Side-chain changes in a nanobody against ketohydroxyglutarate aldolase

The starting design was a 122-residue nanobody that sat with its CDR3 along a strand of the target, a sequence from ketohydroxyglutarate aldolase of Actinophytocola sp. All structures and outcomes here are computed predictions, and none was checked at the bench.

Target sequence: MVGQDWSRLPDQSRRSGVEHVLVSVADEALAEMSAVVDALRRAGLAVTEVLPSVGVVTGTVDSDTMPSLSAVPGVLAVEPDRGIQLPPPDSPVQ

Starting nanobody: QVQLVESGGGLVQAGGSLRLSCAASGRTDSIESMGWFRQAPGKERDIVAAIDWIGGHEYYADSVKGRFTISRDNAKNTVYLQMNSLKPEDTAVYYCNAAIYDPSTGRYTASWGQGTQVTVSS

Predicted starting complex, target first:
Amino acid sequence: MVGQDWSRLPDQSRRSGVEHVLVSVADEALAEMSAVVDALRRAGLAVTEVLPSVGVVTGTVDSDTMPSLSAVPGVLAVEPDRGIQLPPPDSPVQ
Amino acid sequence: QVQLVESGGGLVQAGGSLRLSCAASGRTDSIESMGWFRQAPGKERDIVAAIDWIGGHEYYADSVKGRFTISRDNAKNTVYLQMNSLKPEDTAVYYCNAAIYDPSTGRYTASWGQGTQVTVSS
């Protein structure tokens, strides 16, 4: 399923404690992206993809641990990787 | 809008115990989890333990499992870190944090305390 069929997610939301997350890396930490990724792994993130040009790391984590990823040095913010309302990360916002 | 106040740090001999406290005040209804990070000289600030606010699920870094226990007192908006069997390697500034949910963006961001020094001597 190529990522756009969110109608299936509610039926399968019975995942016990696993959350797909999008981690935004602060601009000042982009030069140290590998260190940020390593710290995210030590905080429990199973990394799926690193997108250094847009400062994004995606992966999975226990849902109860997801908020604490926001405290990793270099992290700007953490959000569920559901994707339904997001413009492309580097697009101008209207 | 969340203020965090740590206490309980100090000097302790190896093998000893120490309990850290972190009291949250302000907009505490937006807290989703609280936790402890530590920073030793010359190292990155790194996770020690975290506890989610509602379910009480605990997370521990491998280096502290079995020695440290995180807990929460809901009535006091306070999180504790009980540190047992302390080693010189545990010497660091310990920072309390809270993961804050922003409903306008759907994002979690961190709020931090000032840090408390823990020094473990041999």

Numbering runs sequentially along each chain, not by an antibody scheme. In CDR3, Tyr108 made a backbone-to-backbone hydrogen bond with target Val78 and lay against target Met66 and Pro67, while Arg107 formed a salt bridge with target Glu79. CDR1 reached target Pro67 through Glu32, and CDR2 sat over target Asp64. The framework covered target Ala71 to Pro73, and its Asp46 paired with target Arg42. Each variant was compared with the parent, the best design up to that point.

Consider first arginine in place of binder His57 with glutamine in place of Arg107, which was predicted to weaken binding. His57 had rested on target Asp64, and Arg107 had bonded to target Ser24 and Glu79. The variant found no reliable pose, so there were no new contacts to show which change mattered.

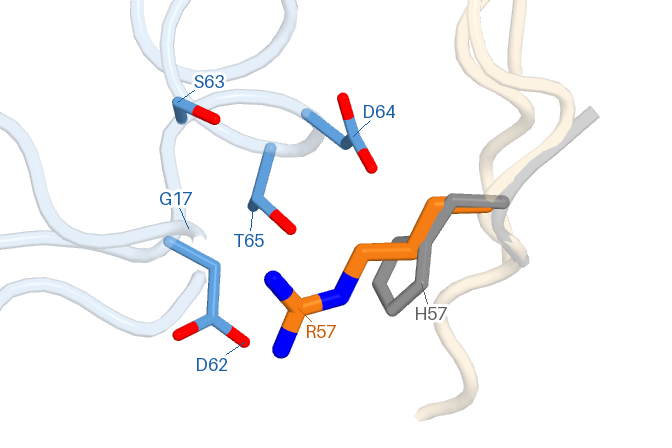
Arginine in place of His57, overlaid on the parent's pose near target Asp62, Asp64 and Thr65, with the old side chain gray, the new one orange and the target blue. These views use one predicted model apiece and draw its polar contacts as dashes; the text follows the consensus of the predictions, so the two can differ.

Threonine in place of binder His57 with leucine in place of Arg107 came out as neutral for predicted affinity, and the parent was kept. Thr57 gained a hydrogen bond to target Asp64. Leu107 gave up arginine's polar bonds but still lay against target Ala77 and Glu79, and binder Tyr108 picked up target Pro80. Either the salt bridge was dispensable or the gains offset its loss.

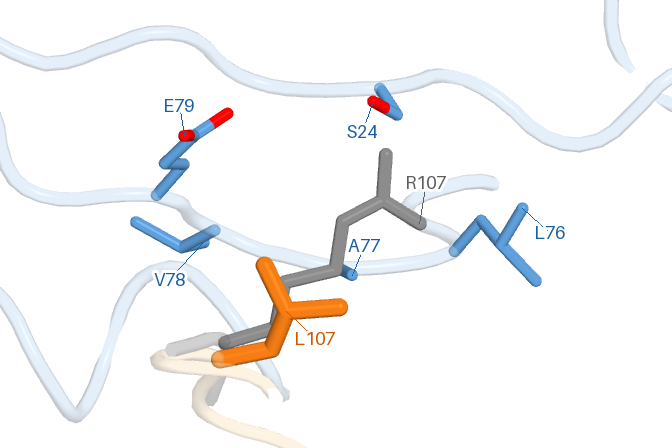
Leucine in place of Arg107, beside target Ser24, Ala77 and Glu79.

With serine in place of both binder Gly106 and Tyr108, modelled binding was weaker than the parent's. Gly106 had only grazed target Val78 to Pro80, whereas Tyr108 had covered target Met66 and Pro67. The variant could not be placed with confidence. Losing the ring is a plausible cause, though losing glycine's flexibility may also have counted.

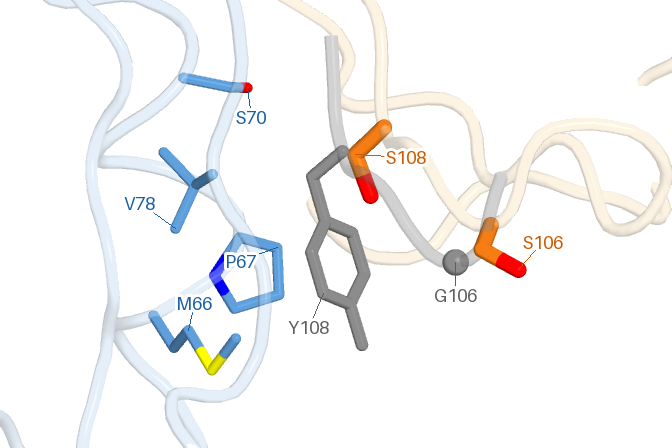
Serines in place of Tyr108 and Gly106, overlaid on the parent's pose, with target Met66, Pro67 and Val78.

For alanine in place of binder Gly106 and asparagine in place of Thr109, the interface was predicted to bind less well. No dependable pose emerged. Alanine may have restricted the loop, or the more polar asparagine may have suited target Ala77 less than threonine had.

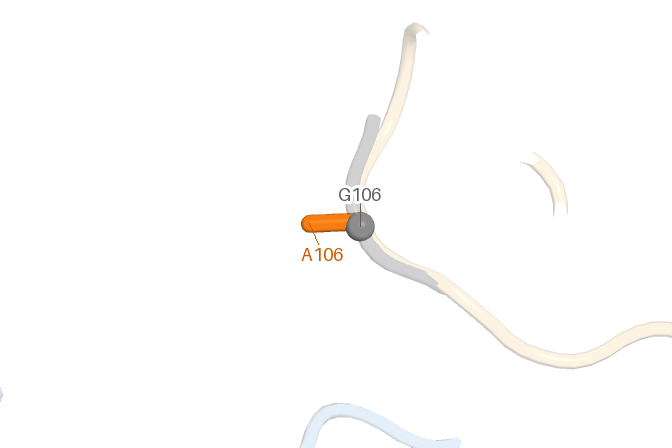
Alanine in place of Gly106, with no target residue near enough to draw.

Take glycine in place of binder Asp52, which worsened computed binding. Asp52 had lain against target Asp64, so removing a like charge might have seemed helpful, yet the pose became uncertain. The contacts do not settle why, although glycine could have loosened CDR2.

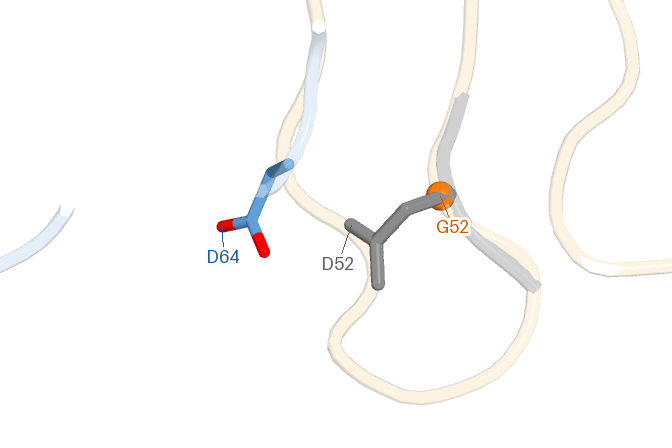
Glycine in place of Asp52, overlaid on the parent's pose beside target Asp64.

Aspartate in place of binder Ser33 registered as a loss of predicted affinity. The serine had only brushed target Pro67 and Ser68, and the variant had no settled placement. Perhaps another carboxylate was unwelcome near target Asp64.

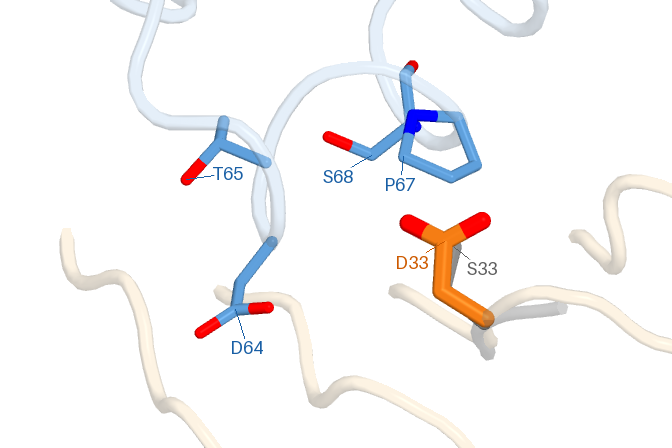
Aspartate in place of Ser33, overlaid on the parent's pose near target Asp64, Pro67 and Ser68.

With tyrosine in place of binder Arg107 and tryptophan in place of Thr109, expected binding fell below the parent's. Both original residues had leaned on target Ala77. Two aromatic rings may have crowded that strand, but there was no trustworthy pose in which to check.

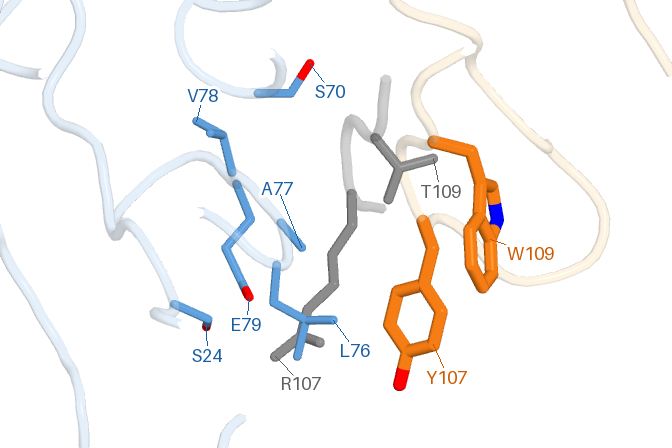
Tyrosine and tryptophan in place of Arg107 and Thr109, overlaid on the parent's pose along target Leu76 to Glu79.

For glutamate in place of binder Asp52 and arginine in place of Tyr108, the modelled interface bound worse. The pose was unresolved. Glutamate kept a negative charge at the position facing target Asp64, and arginine put a charge where tyrosine had met nonpolar target Met66 and Pro67. Either could have contributed.

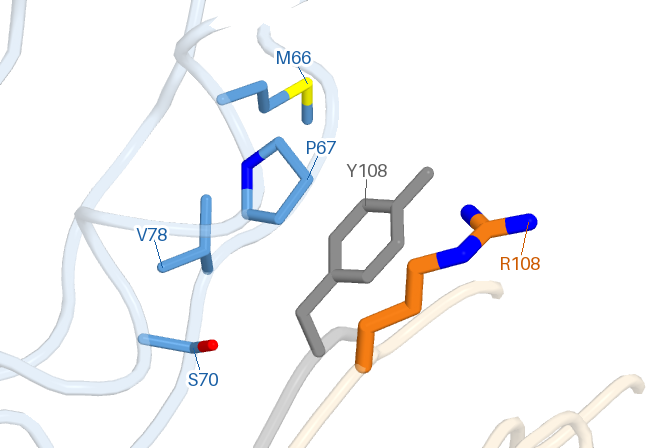
Arginine in place of Tyr108, with target Met66, Pro67, Ser70 and Val78.

Consider leucine in place of binder Tyr59 with threonine in place of Tyr108, which reduced predicted binding. Tyr59 had hydrogen-bonded to the backbone of target Arg42 and Gly44 and touched target Ala43 and Thr65. The variant thus lacked aromatic rings at two separate patches, and it docked nowhere convincingly.

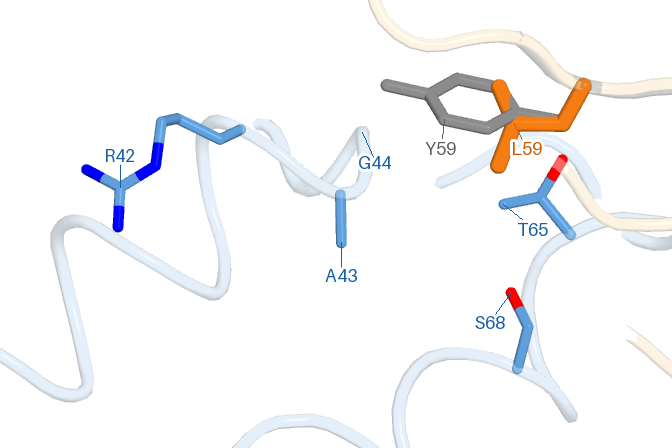
Leucine in place of Tyr59, overlaid on the parent's pose near target Arg42, Gly44 and Thr65.

Leucine in place of binder Tyr59, on its own, was computed to lower affinity. This one change was enough to leave the pose in doubt. Leucine has neither the reach nor the hydroxyl of tyrosine, which suggests that the bonds to the target backbone mattered in this parent.

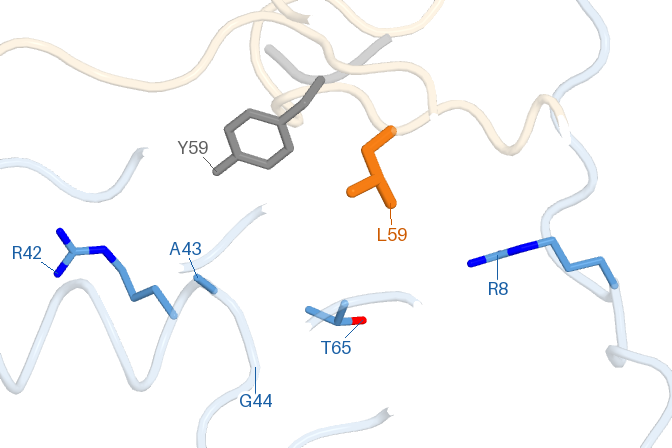
Leucine in place of Tyr59, with target Arg8, Arg42, Ala43, Gly44 and Thr65.

With glutamine in place of binder Tyr59 and threonine in place of Arg107, predicted binding was poorer than the parent's. No clear pose resulted. Glutamine can donate hydrogen bonds but may not have replaced the ring against target Ala43 and Thr65, and threonine could not keep the salt bridge to target Glu79.

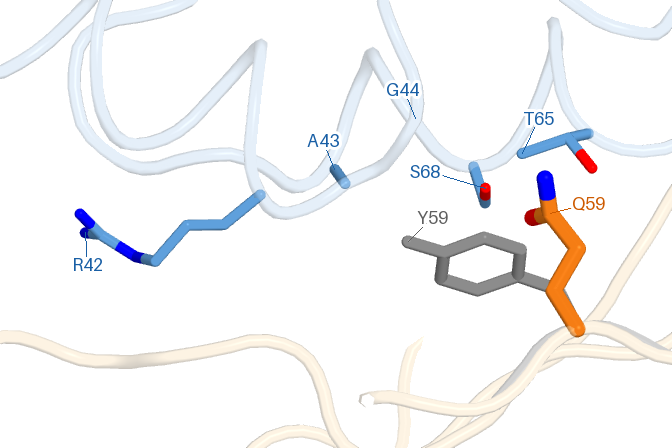
Glutamine in place of Tyr59, overlaid on the parent's pose near target Arg42, Ala43 and Thr65.

For tryptophan in place of binder Glu32 and arginine in place of Ser104, the interface was predicted to bind far better, and this variant became the parent. Trp32 lay against target Pro67, as the glutamate had, while position 104 had no steady target contact before or after. The nanobody shifted, bringing its Ala110 onto target Ser70 and parting its Phe37 and Asp46 from target Val72 and Arg42, respectively. An indole is a natural partner for a proline ring, which may explain the gain, but neither change was tried alone.

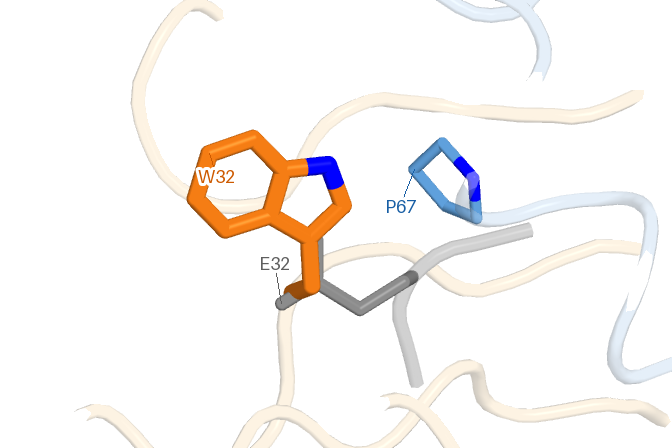
Tryptophan in place of Glu32, beside target Pro67.

Take leucine in place of both binder Tyr59 and Thr105, which greatly worsened modelled binding. In this parent Tyr59 no longer held a steady contact, and Thr105 bonded to target Arg82 through its backbone, as leucine could in principle also do. The variant had no reliable pose, and the old contacts do not explain so large a loss.

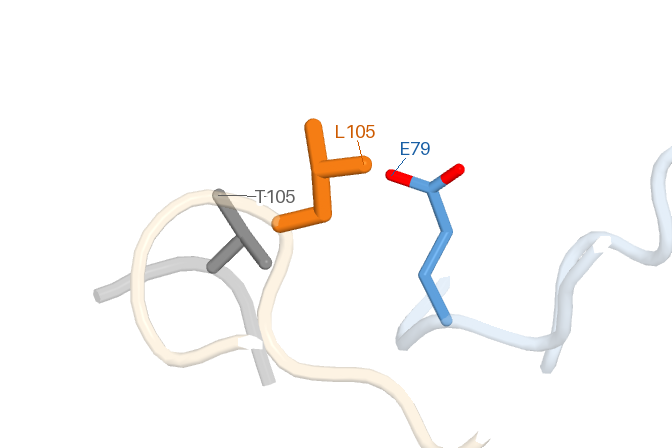
Leucine in place of Thr105, overlaid on the parent's pose near target Glu79.

Isoleucine in place of binder Ala99 came out as a gain in predicted affinity and was carried forward. Alanine had scarcely reached target Pro67 in the parent, whereas isoleucine packed against it. The pose shifted again, and binder Ala110 eased away from target Ser70. The branched side chain probably filled spare room beside the proline.

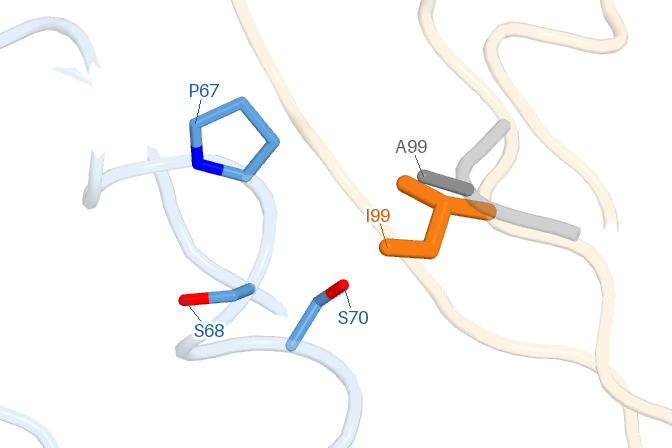
Isoleucine in place of Ala99, with target Pro67, Ser68 and Ser70.

With histidine in place of binder Asn97 and isoleucine in place of Tyr108, computed binding was far weaker than the parent's. Asn97 had only skimmed target Ala71, while Tyr108 still held target Met66, Pro67 and Val78. No credible pose remained. Isoleucine may have been a poor substitute for a flat ring, or histidine too bulky for its site.

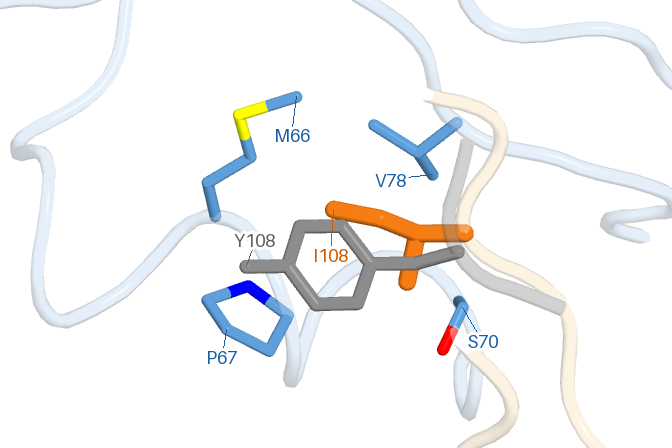
Isoleucine in place of Tyr108, overlaid on the parent's pose near target Met66, Pro67 and Val78.

For asparagine in place of binder Arg107 and glutamate in place of Tyr108, the interface was expected to bind much worse. Arg107 had been lying along target Ala77 and Glu79. Shortening it while putting an acid beside target Met66 and Pro67 plausibly undermined CDR3's hold, though the variant gave no firm pose to inspect.

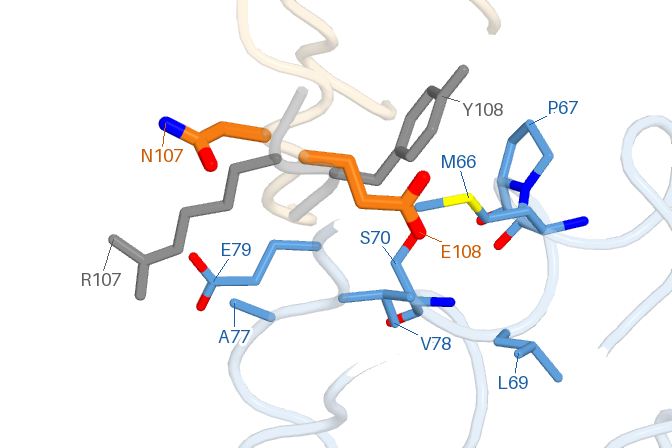
Glutamate and asparagine in place of Tyr108 and Arg107, overlaid on the parent's pose, with target Met66, Pro67, Ala77 and Glu79.

Consider leucine in place of binder Ile100 with serine in place of Ala110, which improved predicted binding and gave the next parent. Ala110 had made only glancing contact with target Ser70 and Ala71, but Ser110 hydrogen-bonded to both the backbone and the side chain of that serine. Position 100 had no lasting target contact in either form. The new bonds are the likelier explanation, although Leu100 could have affected the loop's shape.

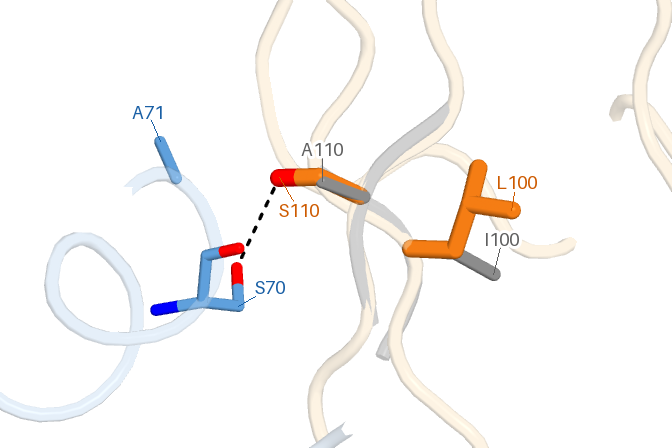
Serine and leucine in place of Ala110 and Ile100, with the old binder overlaid on the new pose beside target Ser70 and Ala71.

Arginine in place of binder Asp52 with leucine in place of Ile99 registered as a large loss of modelled affinity. Asp52 by then rested against target Gln12, and Ile99 against target Pro67. The variant's placement was uncertain. Arginine may have crowded the target's N-terminal loop, or leucine's different branching may have fitted the proline less well.

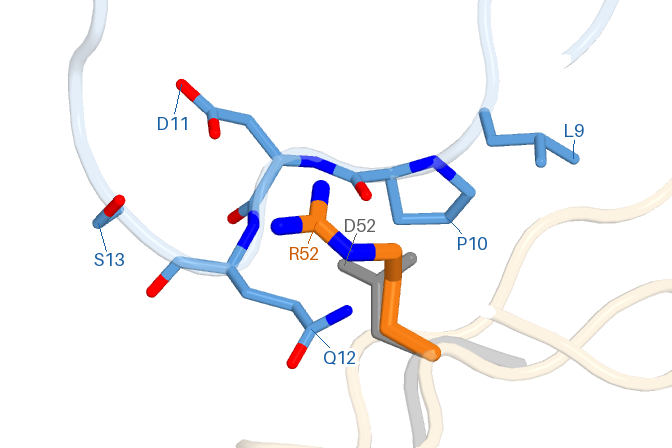
Arginine in place of Asp52, overlaid on the parent's pose beside target Leu9 to Ser13.

With threonine in place of binder Arg107 and leucine in place of Tyr108, predicted binding fell far below the parent's. The original pair had spanned target Met66, Pro67 and Ala77 to Glu79, and no secure pose survived their replacement. Hydrophobicity alone may not suffice at position 108, though the shorter residue at 107 could share the blame.

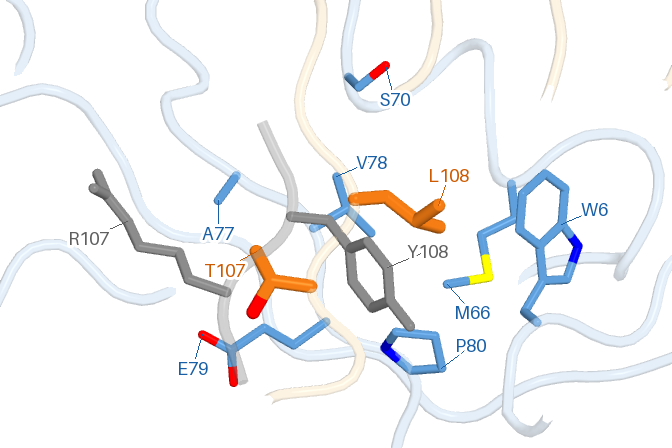
Leucine and threonine in place of Tyr108 and Arg107, with target Trp6, Met66 and Ala77 to Pro80.

The best design overall carried Trp32, Ile99, Leu100, Arg104 and Ser110. It was predicted to bind far better than the starting nanobody, with moderate confidence in the modelled interface.

Final nanobody: QVQLVESGGGLVQAGGSLRLSCAASGRTDSIWSMGWFRQAPGKERDIVAAIDWIGGHEYYADSVKGRFTISRDNAKNTVYLQMNSLKPEDTAVYYCNAILYDPRTGRYTSSWGQGTQVTVSS

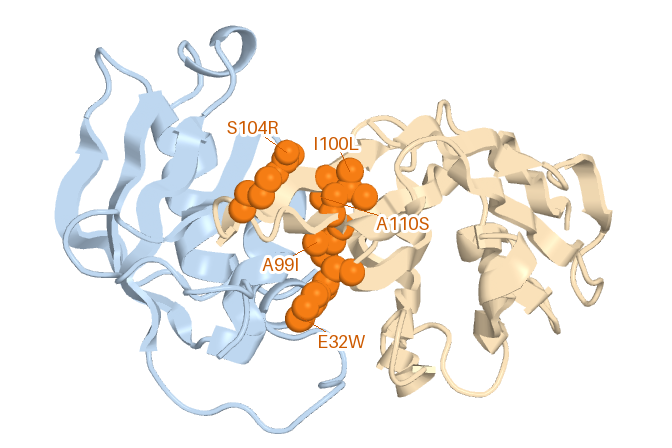
The whole final complex, with the target pale blue, the binder pale orange and the side chains that differ from the start as orange spheres.

On this target, the predictions favored surrounding Pro67 with aromatic and branched nonpolar side chains, supplied by binder Trp32, Ile99 and Tyr108. They also favored a small hydroxyl at binder position 110 to bond with target Ser70. Of the retained changes, only Ile99 was tested alone. Along the target strand, binder Tyr108 paired with the backbone of Val78, while binder Arg107 and Thr109 lay against target Ala77. Leucine was tolerated at 107 in one pairing, so a charge there may be optional. Around this core, binder Trp32 and CDR2 met the target loop at Pro10 and Gln12, and framework Phe37, Glu44 and Trp112 met target Trp6, Arg42 and Ala71, respectively.

The predictions disfavored every variant that replaced binder Tyr108, always alongside another change, and every one that replaced Tyr59, Asp52, Gly106 or Thr109. An acid at binder position 33 also fared poorly in the starting pose. What they favored was keeping both tyrosines and the CDR3 backbone pairing, while adding close packing at target Pro67 and hydrogen bonds at target Ser70.